# Design review: a nanobody against a Veillonella DUF3343 domain-containing protein

Target sequence: MDTLIMFTSYYFATKAETLFKEKGLVMKLIPTPPQLHHACGLCILLKRVDLGRALGYMRDNGISHSGVYSYGGSAKDCVKLSADELFGESLRG

Starting nanobody: QLQLQESGPGLVKPSETLSLTCTVSGGSLNGILYTWGWIRQPPGKGLEWIGHIHVGGYVKYEPSLENRVTISVDTSKNQFSLKLSSVTAADTAVYYCARENVLTRARHRGQGTLVTVSS

Backbone model:
Amino acid sequence: MDTLIMFTSYYFATKAETLFKEKGLVMKLIPTPPQLHHACGLCILLKRVDLGRALGYMRDNGISHSGVYSYGGSAKDCVKLSADELFGESLRG
Amino acid sequence: QLQLQESGPGLVKPSETLSLTCTVSGGSLNGILYTWGWIRQPPGKGLEWIGHIHVGGYVKYEPSLENRVTISVDTSKNQFSLKLSSVTAADTAVYYCARENVLTRARHRGQGTLVTVSS
């Protein structure tokens, strides 16, 4: 697991966790890494290839997020995902 | 420019498999917040969603078609495909390939190709 979804509130974080469990999506609810600015102390850790499914489920269920990040196993390894990583080369235009 | 182009036979016999390919140019199949899919419009009807595939291979299909449909990707050719088995006249439609943005639901659609199921 190498991807974090950040949330604006505890409510959205726990609602997302419940939804992902129902959909069979493999993830972990973890404490937000301390070097990330956050209004909420919880985020979701999942695989990069599952991010499209996860965000699609959240959109369909009215669950907002405050950003998505790479996670390398420590707070120093958290980098916000770029448009190229999210949408591929066609968005560089 | 992103372009999607459908290709395949325009005439398919009943009980056989409809097979279409979408060639993607001006973009790549590796964007993780896109889905790549197929929709169709039968004569005199609205658009019907068939299914889509996510990066990583996760598929979702229209439940009524699920037992007959396969969507797959060939990354070496920058193409994705539709196979619909055991076709009947009800499967006659204009078929479109499409890319959808998961966040906005914005859709880029090909021009479409008519497939007629007929003896």

The site is mostly helical, formed by target residues from Arg48 to Asp60 and a second stretch around Leu86 and Phe87. The starting nanobody, the first lead, sets CDR1 against target Leu51, Leu55, Leu86 and Phe87, CDR2 against Arg53, and CDR3 against Gly52, Leu55, Arg59, Asp60 and Phe87.

All structures and binding effects here are computed predictions, not experimental findings. Edits always refer to the binder, and numbering is sequential along each chain rather than by an antibody scheme.

## CDR3 and the neighbouring loops

By the model's reckoning, the Y34E and R105K variant is a far weaker binder than the current lead. Binder Tyr34 rests on target Phe87 and binder Arg105 forms a salt bridge with target Asp60, but the variant cannot be placed reliably. Glutamate probably suits a phenyl ring poorly, though either edit could be responsible.

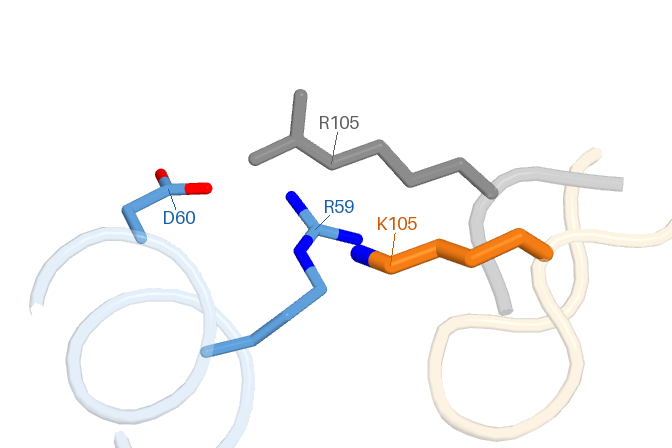
R105K overlaid on the earlier pose, with the old side chain gray, the new one orange, and target Arg59 and Asp60 blue. Dashes in these pictures mark polar contacts in a single prediction; some don't hold up in repeat predictions, and the text doesn't count them.

The binder with V102I and R105K is predicted to underperform the current lead badly. Binder Val102 lies against target Gly52, where isoleucine may be too large, and no dependable complex emerges. Both designs so far share R105K, making the shorter lysine a suspect without isolating it.

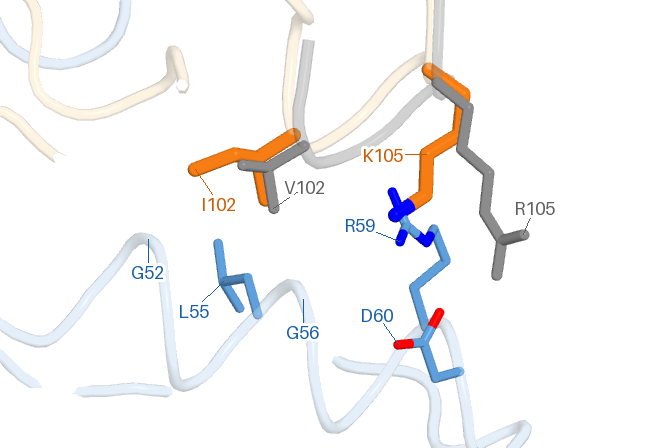
V102I and R105K overlaid on the earlier pose, near target Gly52, Arg59 and Asp60.

Flag on G26L with Y58E: a large predicted affinity loss. Binder Tyr58 leans on target Arg53, while binder Gly26 has no steady contact. Glutamate could in principle pair with arginine, yet the pose becomes uncertain, perhaps through loss of the ring or of glycine's backbone freedom.

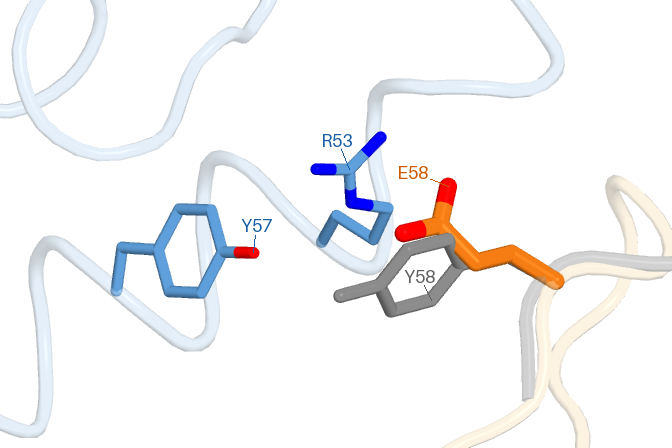
Y58E overlaid on the earlier pose, beside target Arg53 and Tyr57.

The R99N and L103A variant is modelled as a much weaker binder than the current lead, with no settled pose. Alanine shortens the hydrophobic side chain that meets target Leu55. Binder Arg99 has no lasting target contact, but its replacement may also contribute.

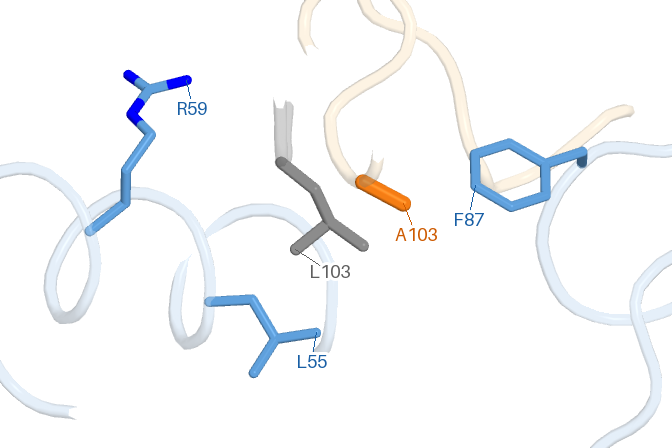
L103A overlaid on the earlier pose, near target Leu55, Arg59 and Phe87.

## CDR2 position 54 and the CDR3 arginines

The binder with H54F is predicted to outbind the current lead and takes its place. Histidine touches only target Arg53, whereas phenylalanine also covers target Gly52. A larger, less polar ring plausibly fits the flat patch that glycine leaves on a helix.

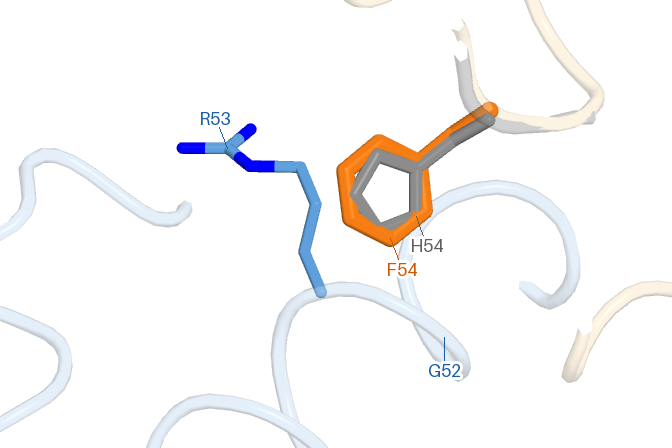
H54F against target Gly52 and Arg53.

For R99S, the prediction is a large affinity loss. The variant has no trustworthy pose, and contacts do not explain why, since binder Arg99 holds no steady target partner. The arginine may instead support the shape of CDR3.

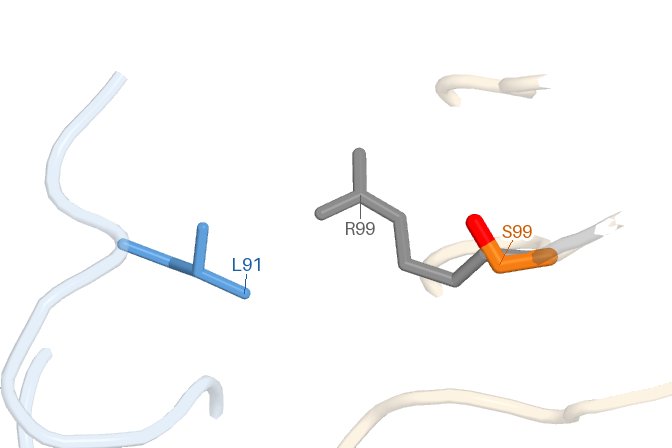
R99S overlaid on the earlier pose, near target Leu91.

By the model's estimate, the F54H and R105H variant is a weaker binder than the current lead. Binder His54 gives up target Gly52, undoing the earlier gain, and binder His105 offers target Asp60 a hydrogen bond in place of a salt bridge. Elsewhere, binder Val102 picks up target Gly56 while binder Leu33 loses target Leu51.

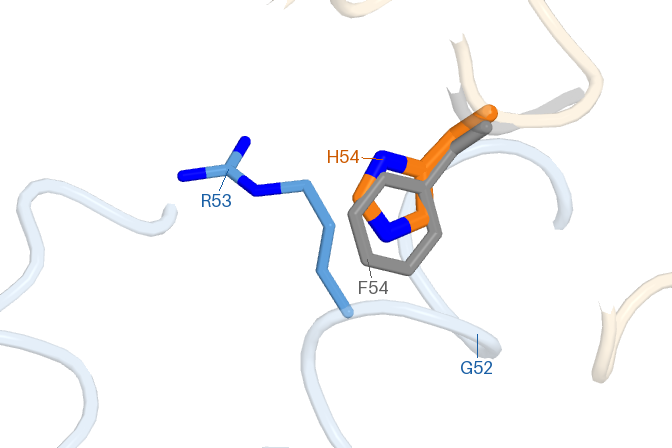
F54H beside target Gly52 and Arg53.

The binder with G31A and F54Y is expected to roughly match the current lead, which stays. Binder Ala31 turns a glancing contact with target Phe87 into packing, and binder Tyr54 covers target Gly52 and Arg53 as phenylalanine does. Either ring appears acceptable.

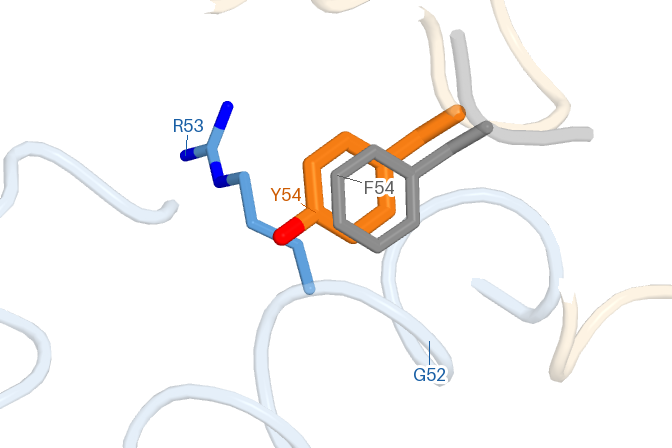
F54Y against target Gly52 and Arg53.

Flag on G26S with F54K: a steep drop in predicted affinity. Lysine replaces the ring on target Gly52 and Arg53 with a positive charge that the arginine may repel, and the model finds no convincing placement. Losing binder Gly26 could also matter.

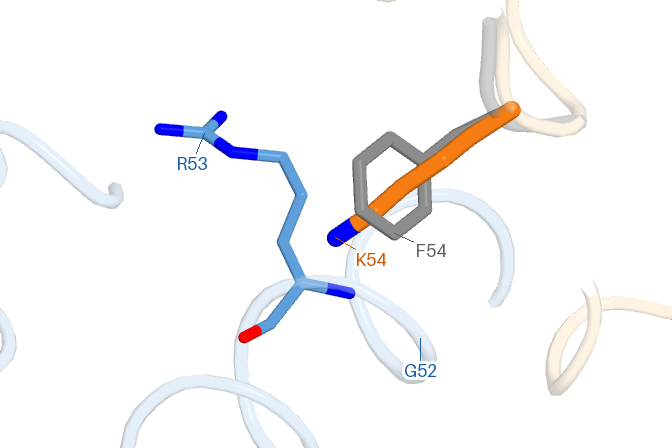
F54K overlaid on the earlier pose, beside target Gly52 and Arg53.

## CDR1 and the surface around target Phe87

By the model's reckoning, the L33F variant binds far more weakly than the current lead. Binder Leu33 nestles among target Leu51, Leu55, Leu86 and Phe87, with a backbone hydrogen bond to Leu86. Phenylalanine yields no reliable pose, suggesting that this pocket selects for shape as well as hydrophobicity.

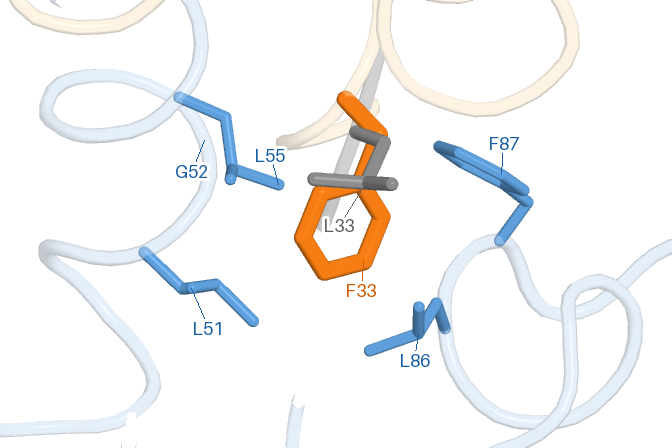
L33F among target Leu51, Leu55, Leu86 and Phe87.

The binder with S28D and N101Y is predicted to underperform the current lead. Binder Asp28 gains hydrogen bonds to the backbone of target Glu89, binder Tyr101 settles on target Phe87, and binder Ile32 adds a backbone bond to target Glu85. However, Asp28 brings like charges together, and binder Leu33 loses target Leu51 and Leu55. Those costs apparently outweigh the additions.

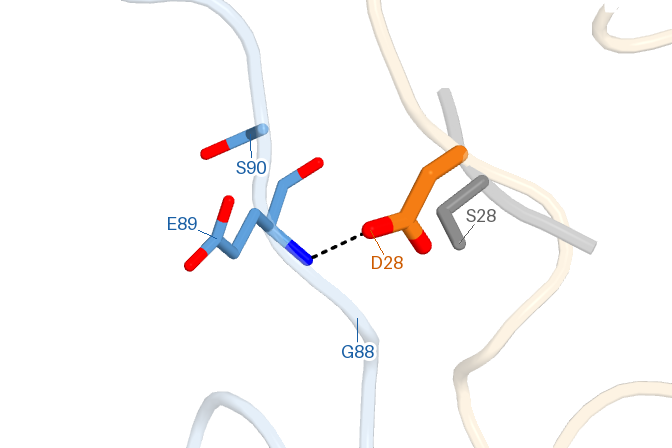
S28D beside target Gly88, Glu89 and Ser90.

For I32Y with A106R, the prediction is an affinity gain, and this design becomes the current lead. Binder Tyr32 trades target Leu51 for Val49, keeping its contact with target Arg48 and its backbone bond to target Leu86. Binder position 106 has no steady contact before or after, so tyrosine is the more visible explanation, though the edits are not tested separately.

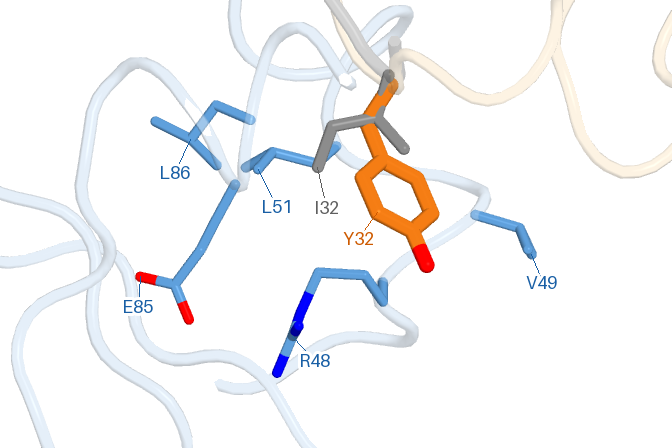
I32Y among target Arg48, Val49, Leu51 and Leu86.

The Y34W and F54Y variant is modelled as a stronger binder than the current lead, and both edits carry forward. Binder Trp34 stays on target Phe87, hydrogen-bonds to its backbone and reaches target Glu89, while binder Tyr54 keeps the same partners. Binder Arg99 now forms a salt bridge with Glu89, and binder Leu103 reaches Phe87. Since F54Y looks neutral alongside G31A, the broad indole with its hydrogen-bond donor is a plausible but unproven cause.

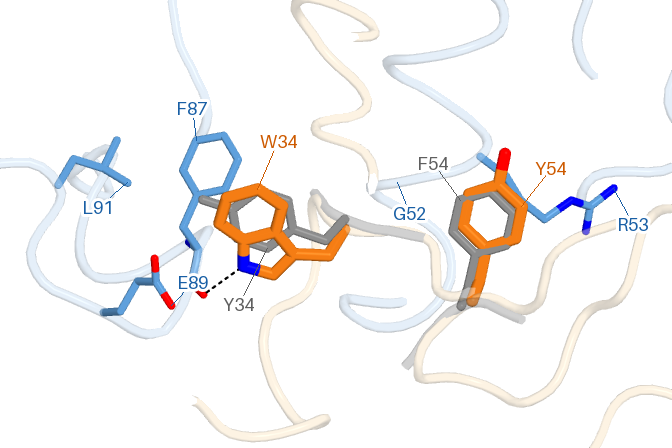
Y34W and F54Y with target Gly52, Arg53, Phe87 and Glu89.

## The hydrophobic centre and its rim

The binder with L33D and L103N is expected to fall far short of the current lead. Both binder leucines contact target Leu55 and Phe87, and the polar replacements leave no credible pose. Burying a carboxylate and an amide there is probably costly.

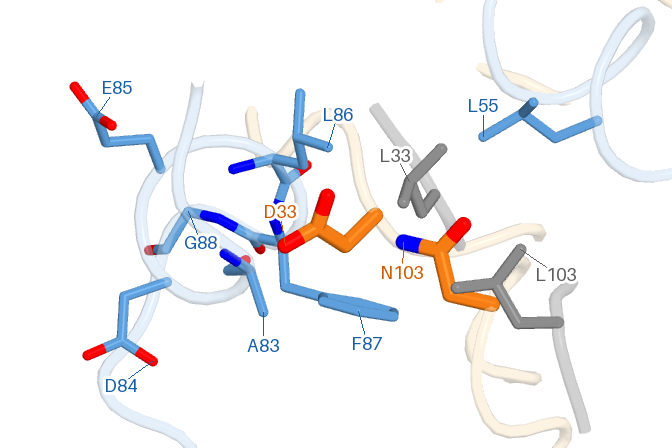
L33D and L103N overlaid on the earlier pose, near target Leu55, Leu86 and Phe87.

Flag on G31M with Y58W: a large computed affinity loss. Binder Met31 presses on target Gly88, which glycine only grazes, and binder Trp58 stays on target Arg53. Binder Tyr32 and Leu33 both lose their backbone hydrogen bonds to target Leu86, suggesting that added bulk displaces CDR1.

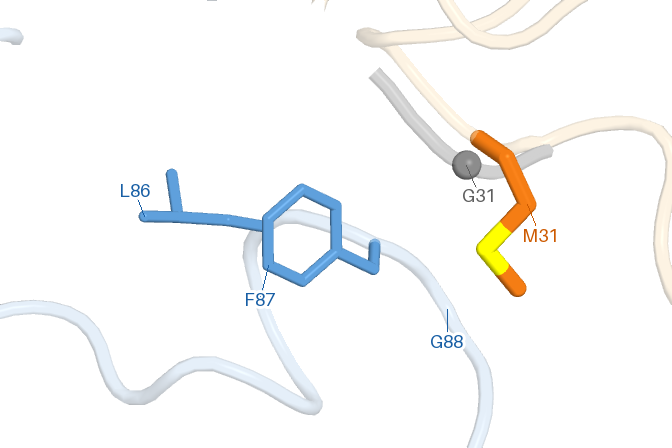
G31M beside target Leu86, Phe87 and Gly88.

By the model's estimate, the G56N and R105N variant is a weaker binder than the current lead. Where glycine only brushes target Val49, binder Asn56 packs against it and hydrogen-bonds to its backbone and to target Asp50. Binder Asn105, however, loses the salt bridge to target Asp60 and most contact with target Arg59, which may cost more.

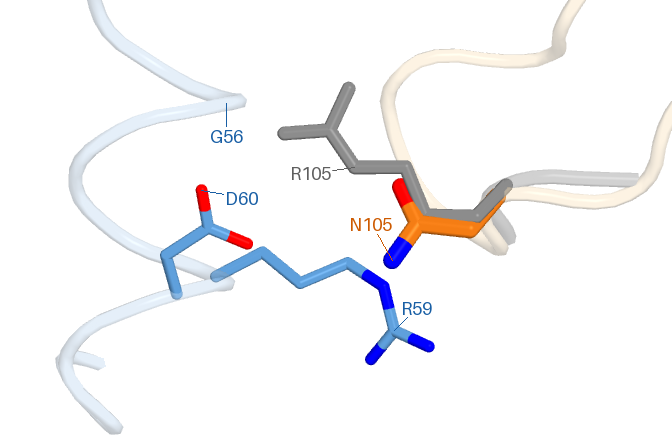
R105N near target Gly56, Arg59 and Asp60.

The binder with Y58R and R99E is predicted to underperform the current lead by a wide margin. Its pose is unresolved, but in the lead's geometry binder Arg58 would face target Arg53, and binder Glu99 would face target Glu89 where a salt bridge stood. Repulsion at either site is plausible.

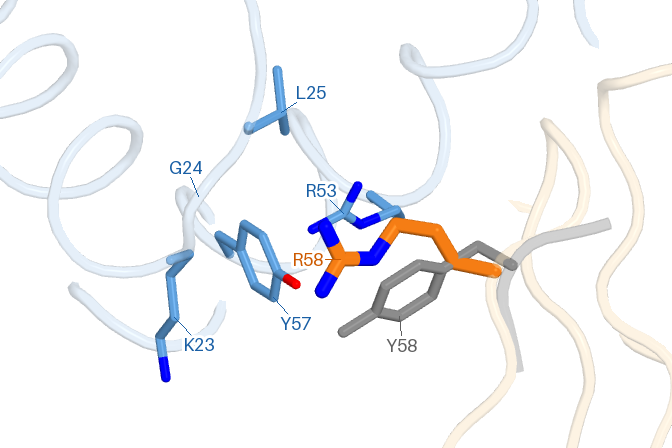
Y58R overlaid on the earlier pose, near target Lys23, Arg53 and Tyr57.

## The whole interface

The best design is the one produced by Y34W with F54Y. It differs from the start by I32Y, Y34W, H54Y and A106R, is predicted to bind far better, and has a confidently modelled interface.

Final sequence: QLQLQESGPGLVKPSETLSLTCTVSGGSLNGYLWTWGWIRQPPGKGLEWIGHIYVGGYVKYEPSLENRVTISVDTSKNQFSLKLSSVTAADTAVYYCARENVLTRRRHRGQGTLVTVSS

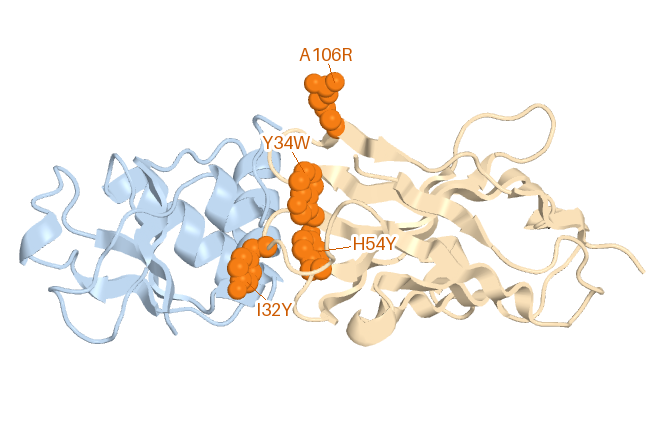
The final complex, with the target pale blue, the binder pale orange and the side chains that differ from the start as orange spheres.

The predictions favor a binder that sets Leu33 and Leu103 against target Leu55 and Phe87, with the backbone of binder positions 32 and 33 hydrogen-bonded to target Leu86. Around that centre they favor aromatic binder side chains: tyrosine at 32 on target Arg48 and Val49, tryptophan at 34 on target Phe87 and Glu89, phenylalanine or tyrosine at 54 over target Gly52, and tyrosine at 58 on target Arg53. They also favor keeping binder Arg99 and Arg105, which pair with target Glu89 and Asp60 respectively.

They disfavor phenylalanine at binder position 33, polar replacements for the central leucines, new like-charge pairs, and extra rim contacts that come at the expense of central packing, backbone bonds or a salt bridge. Much of this rests on paired edits, so the firmest guidance concerns binder positions 33, 54 and 99, each of which is also edited alone.